# Side-chain replacements in a minibinder against the NrdR ATP-cone domain

Target, the ATP-cone domain of the transcriptional repressor NrdR from Bifidobacterium animalis subsp. lactis: LLVKKRSGNVEQFDRNKVIAGVRKACQGRPIHEDDLKRLGQQVEEDLRARGVAQVPSDEVGKAILRPLKDLDEVAYLRFASVYQNFEDLED

Starting minibinder, 90 residues: SSEEESEEEKKKKLLEIIQIMLDILEKSKEETEYKEEKLEELKKIGKELEKNLTKELLDRLFEAIDKIIESNPGFKKKFLEALEKFLKEQ

This is the structural model for those sequences.
């Protein structure tokens, strides 16, 4: 599964990047590492179920929104306000 | 960090989201001692964002959102609804 960035560059989908980025939005929230790992798995399963070889990076960010909202609404509000594209999570 | 052409687009969207928060907080029927402080902090963050988008400003925005949610019971629901509408219109 590949992720296409707005620059046109393509990279491998990395569940750990999703988890790391969501962890930033969860600072100070009562959220366990197991919850983040499960969220990363849910996002990957969602994207892979679409039956495509490549997804735009903004679709990765959108795929995070619902699982995160279900997990913690405050973390969701932070993420949705600031991280409007998966590229904002890079690093 | 990234120095992409889209930085101005990110600043514009963040400013619109800050305006959404200001509108909700200003229209709140709740009178609290700290309402003016929260309004001024959001306005100050917005002014700084017009100049530079920095990680420090994003951290300040997170903190401001947290403080408003903690002290204004109706804010979280209204902001959630308004933010989801804004994101659908993108």
């Amino acid at each position: 599964l590949l992720v296409k960035k707005r620059s046109g560059n393509v990279e491998q989908f990395d569940r750990n990047k999703v988890i790391a980025g969501v962890r930033k939005a969860c600072q100070g929230r009562p959220i366990h590492e197991d919850d983040l790992k499960r969220l990363g798995q849910q996002v990957e399963e969602d994207l892979r179920a679409r039956g495509v070889a490549q997804v735009p990076s903004d679709e990765v960010g959108k795929a995070i929104l619902r699982p995160l909202k279900d997990l913690d609404e405050v973390a969701y509000l932070r993420f949705a306000s600031v991280y409007q594209n998966f590229e904002d999570l890079e690093d | 960090s990234s120095e992409e052409e889209s930085e101005e687009e990110k600043k514009k969207k963040l400013l619109e989201i800050i305006q959404i928060m200001l509108d909700i907080l200003e229209k709140s029927k709740e009178e609290t001692e700290y309402k003016e402080e929260k309004l001024e902090e959001l306005k100050k963050i917005g002014k700084e964002l017009e100049k530079n988008l920095t990680k420090e400003l994003l951290d300040r925005l997170f903190e401001a959102i947290d403080k408003i949610i903690e002290s204004n019971p109706g804010f979280k629901k209204k902001f959630l609804e308004a933010l989801e509408k804004f994101l659908k219109e993108q």

The site centred on a helical stretch of the target from E73 to Q84, flanked by K69 and the loop residues R6 and D88. The binder met it with helices 1, 3 and 4, placing hydrophobic side chains against target L77, A80, S81 and V82, with salt bridges around them. All structures and effects on binding were computed, and none was measured. Each round was compared with the baseline, the best design up to that point.

## Round 1

Replacement of I to R at position 65, in helix 3, was predicted to cause a large loss of binding. Binder I65 had only grazed target S81, yet the variant could not be placed reliably on the target. A long, charged side chain may have been hard to accommodate beside the hydrophobic centre of the interface. I65 was retained.

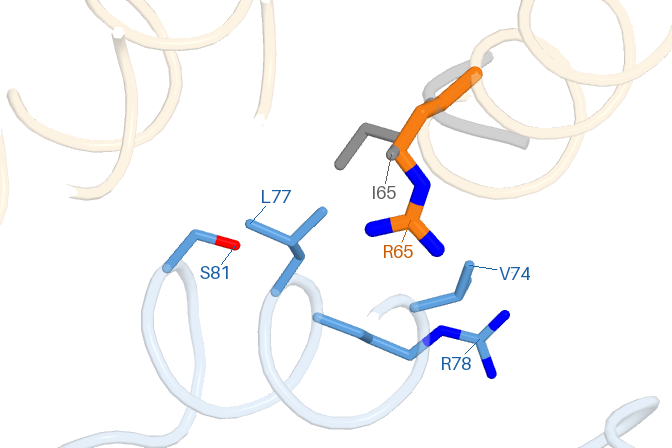
I to R at position 65 near target V74, L77, R78 and S81, with the old side chain gray, the new one orange and target residues blue. Throughout, dashed lines are the polar contacts of just the one model drawn; only those that persist from model to model count as bonds in the text.

## Round 2

On this prediction, S to I at position 6 together with I to V at position 17, both in helix 1, made binding stronger. Position 6 exchanged a hydrogen bond to target R6 for packing against it, while the smaller V17 still rested on target S81. Elsewhere, binder D59 gained a salt bridge to target K24. Neither replacement could be credited alone, and both entered the baseline.

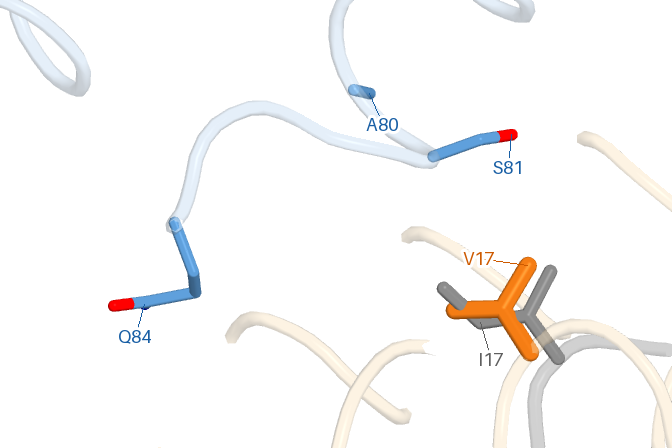
I to V at position 17, with target A80, S81 and Q84.

## Round 3

With F to M at position 62, in helix 3, the modelled interaction benefited. Binder F62 had lain against target K24, R78 and V82, whereas M62 lay against R78 and Y83. Binder D59 gained a hydrogen bond to target Y83, and binder L83 reached target S81. Flexible methionine may have let the surfaces settle together better than the rigid ring had. M62 was carried forward.

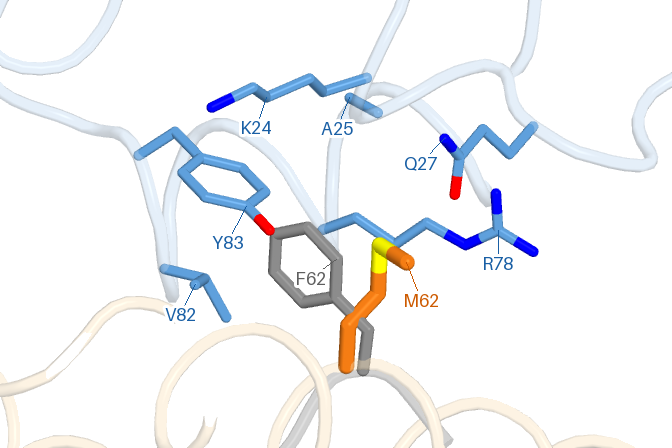
F to M at position 62, with target K24, R78, V82 and Y83.

## Round 4

When the binder took on L to Y at position 83, in helix 4, the predicted result was a large loss of binding. The tyrosine kept leucine's packing on target A80 and S81 and added a hydrogen bond to the A80 backbone. Binder M62 gained contact with target V82, but binder D59 lost its bond to target Y83. The larger ring may have shifted the fit across the interface, so leucine stayed.

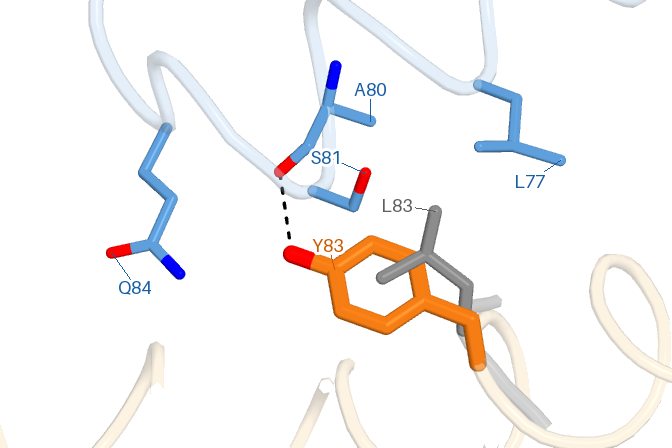
L to Y at position 83, with target L77, A80, S81 and Q84.

## Round 5

Replacement of K to Q at position 76, in helix 4, made predicted binding about the same. The salt bridge to target E73 became a hydrogen bond, suggesting that a neutral polar partner served this glutamate about as well as a charged one. The baseline kept lysine.

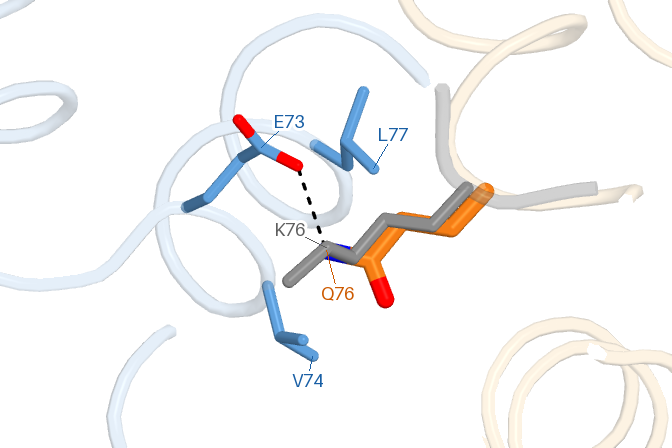
K to Q at position 76, with target E73, V74 and L77.

## Round 6

With F to N at position 79 and L to I at position 80, both in helix 4, the computed interaction suffered severely. Binder F79 had packed on target L77 and S81, and binder L80 on target E73, Y76 and L77. No dependable pose emerged for the variant. Disruption of the hydrophobic cover over L77 was a plausible cause, although this round could not separate the replacements. Neither was kept.

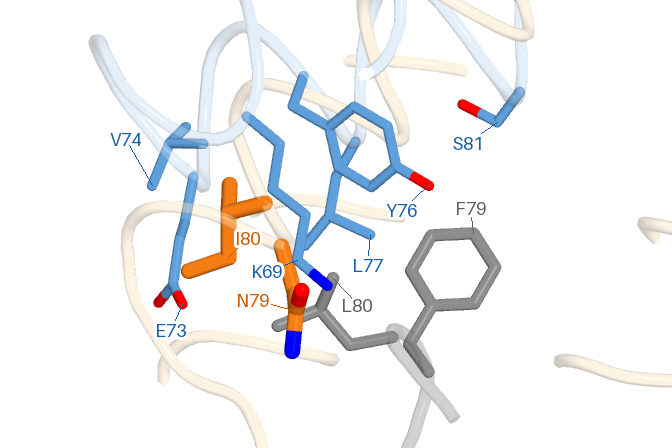
F to N at position 79 and L to I at position 80, laid onto the baseline pose near target Y76, L77 and S81.

## Round 7

Giving the binder L to W at position 58, in helix 3, resulted in a large predicted loss of binding. Tryptophan preserved the contact with target V82 and extended to target L89, while binder L87 reached target Y83. However, binder L61 left target V82, and the bond from binder D59 to target Y83 disappeared. The bulky indole probably displaced its neighbours, and L58 remained.

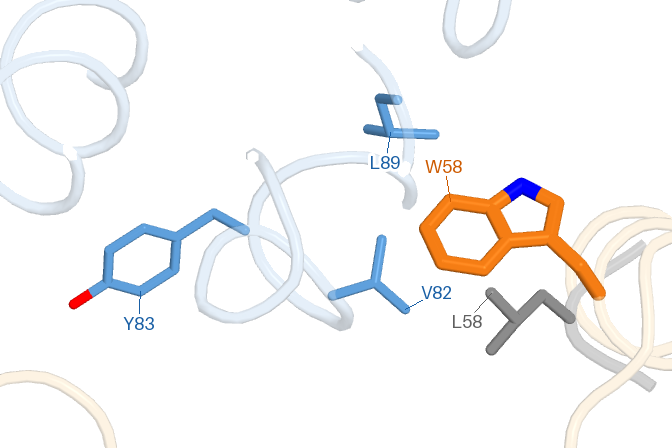
L to W at position 58, with target V82, Y83 and L89.

## Round 8

In the model, K to R at position 76 left binding essentially unchanged. Arginine maintained the salt bridge to target E73 and added packing on target V74 and L77, but approached the like charge of target R29. These effects may have cancelled, or, as glutamine also suggested, the position may simply have been tolerant. The replacement was not adopted.

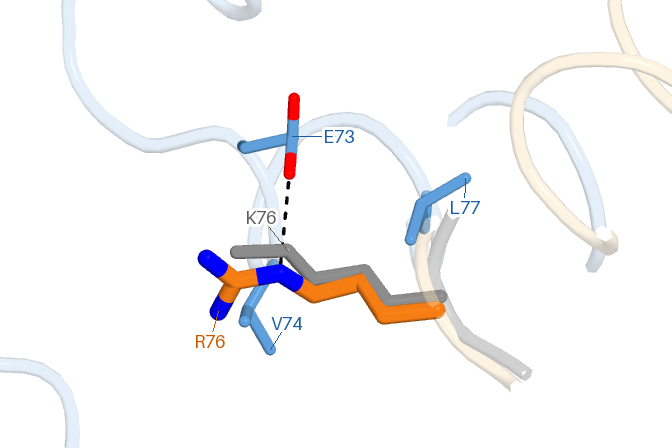
K to R at position 76, with target E73, V74 and L77.

## Round 9

With S to A at position 2, at the start of helix 1, the predicted interaction was largely unaffected. Neither side chain touched the target consistently, so removing the hydroxyl presumably mattered little. The baseline stood.

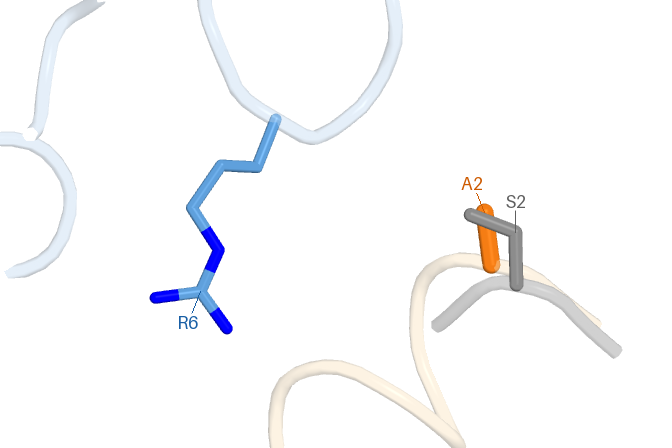
S to A at position 2, with target R6.

## Round 10

When the binder took on V to Y at position 17, in helix 1, the computed result was no appreciable change in binding. Tyrosine packed on target S81, as valine and isoleucine had. The position apparently had room for a larger side chain but drew no advantage from it. Valine was retained.

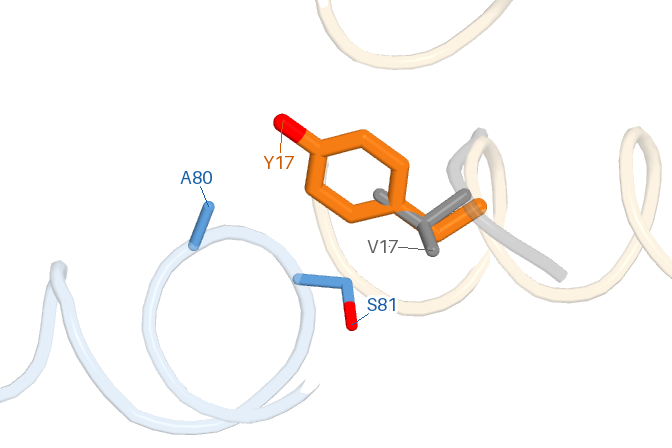
V to Y at position 17, with target A80 and S81.

## Round 11

On this prediction, K to Q at position 10, in helix 1, strengthened binding. Lysine had formed a salt bridge with target D88, whereas glutamine hydrogen-bonded to the backbone of target N85 and packed on target F86. A close fit of the neutral amide to this loop may have been worth more than a charge pair. Q10 joined the baseline.

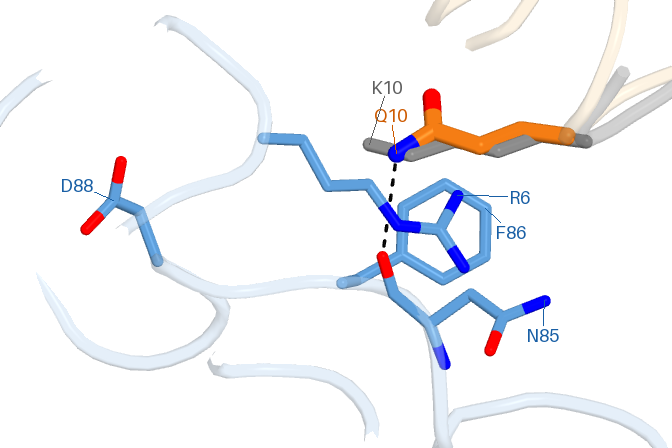
K to Q at position 10, with target N85, F86 and D88.

## Round 12

With S to M at position 1, at the binder's N terminus, the modelled interaction remained about the same. Serine had made no persistent contact, while methionine formed a backbone-to-backbone hydrogen bond with target R6. Such a bond at a potentially mobile chain end probably contributed little. Serine stayed.

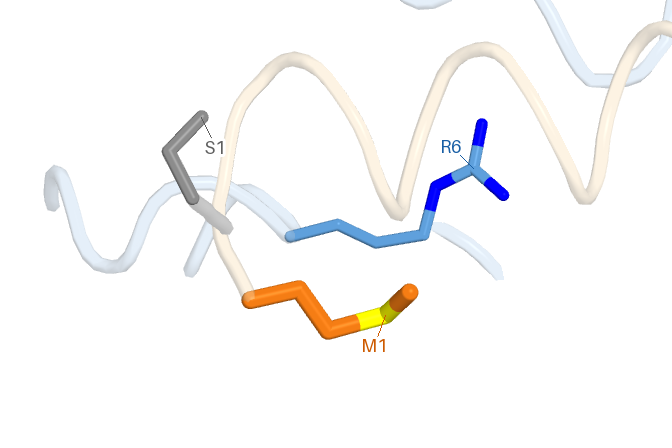
S to M at position 1 near target R6, with the old binder laid onto the new pose.

## Round 13

Replacement of F to V at position 79, in helix 4, was expected to bring a large loss of binding. Valine still touched target L77 but no longer reached S81. Binder I69 and L83 gained contact with target L77, while binder L83 left target A80, binder L14 left target V82, and binder K13 lost its hydrogen bond to target Q84. The interface appeared to rearrange around the space vacated by the ring. F79 was kept.

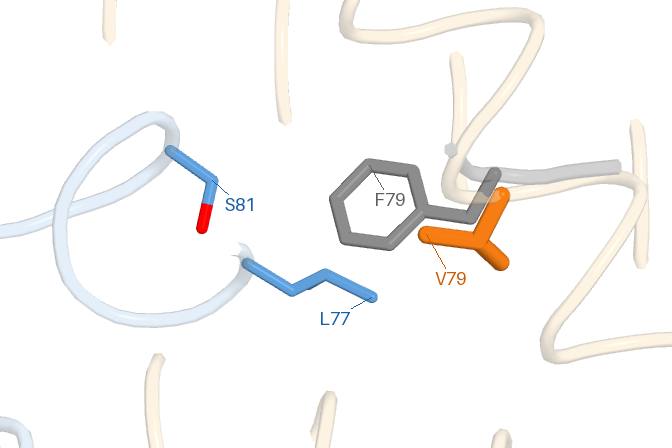
F to V at position 79, with target L77 and S81.

## Round 14

On its own, F to N at position 79 made predicted binding much weaker. As in round 6, the variant lacked a credible pose, showing that asparagine was sufficient for that effect. Since both polar asparagine and hydrophobic valine fared badly, covering target L77 and S81 seemed to require bulk as well as nonpolar character. The baseline was unchanged.

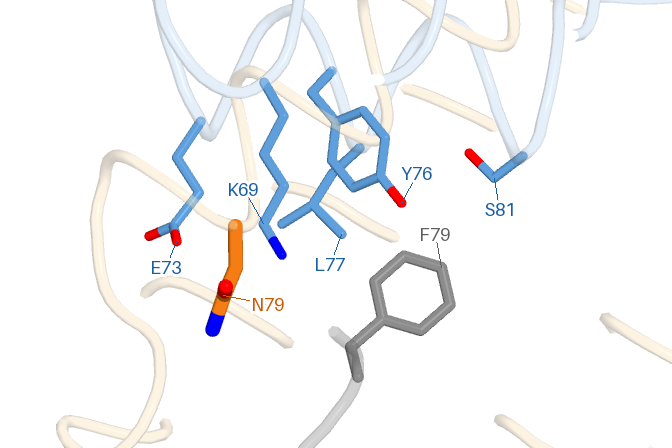
F to N at position 79, laid onto the baseline pose near target L77 and S81.

## Round 15

With L to I at position 80 alone, the computed interaction was essentially unaffected. Isoleucine held on to target E73 and L77 but not Y76. Binder I69 gained packing on target L77, while binder K55 and K76 lost packing on target L89 and E73, respectively. This tolerance further implicated position 79 in round 6. Leucine remained.

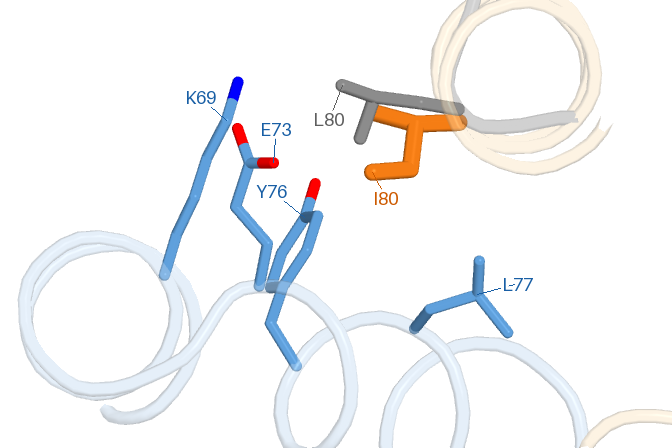
L to I at position 80, with target E73, Y76 and L77.

## Round 16

When the binder took on Q to F at position 10, the predicted result was a large loss of binding. Phenylalanine packed on target N85, F86 and L89 but could not supply glutamine's hydrogen bond. Binder K13 gained a bond to target N85 and binder K55 reached target F86, yet binder L14 and L53 both left F86, and L14 also left target V82. The ring probably crowded out these leucines. Q10 was retained.

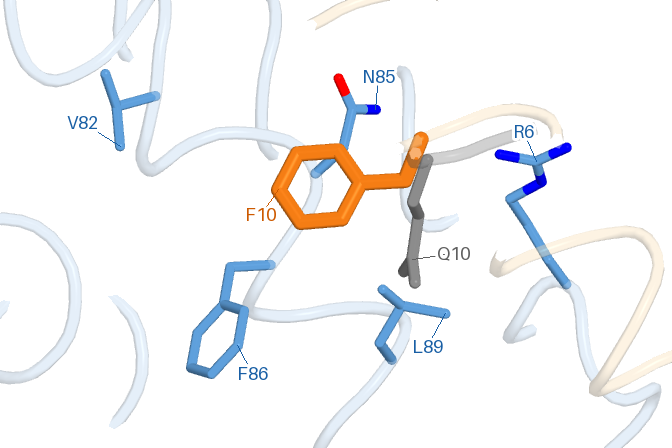
Q to F at position 10, with target V82, N85, F86 and L89.

## Final design and requirements of the target

The best design came from round 11 and carried I6, Q10, V17 and M62. Its interface was confidently modelled, and its predicted binding was far better than that of the starting binder.

Final sequence: SSEEEIEEEQKKKLLEVIQIMLDILEKSKEETEYKEEKLEELKKIGKELEKNLTKELLDRLMEAIDKIIESNPGFKKKFLEALEKFLKEQ

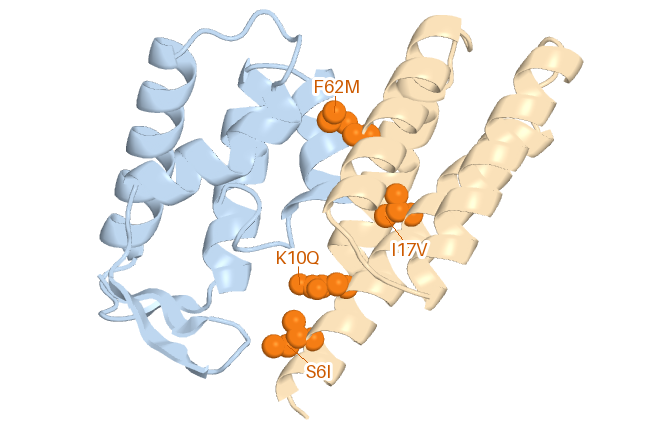
The final complex, with the target pale blue, the binder pale orange and side chains that differ from the start as orange spheres.

The predictions favored a closely fitted hydrophobic centre: binder F79 over target L77 and S81, binder L83 over target A80 and S81, binder L58 on target V82, and flexible binder M62 against target R78 and Y83. Leucine or isoleucine served at position 80. At the target's N85–F86 loop, they favored glutamine at position 10, with binder L14 and L53 packed on F86.

Salt bridges from binder D59, D66 and E84 to target K24, R78 and K69, respectively, bordered this centre, although those positions were never varied. Positions 1, 2, 17 and 76 tolerated the alternatives tried. The predictions disfavored smaller residues at 79, arginine at 65, and aromatic replacements at 10, 58 and 83, where added local contacts came with losses elsewhere in the interface.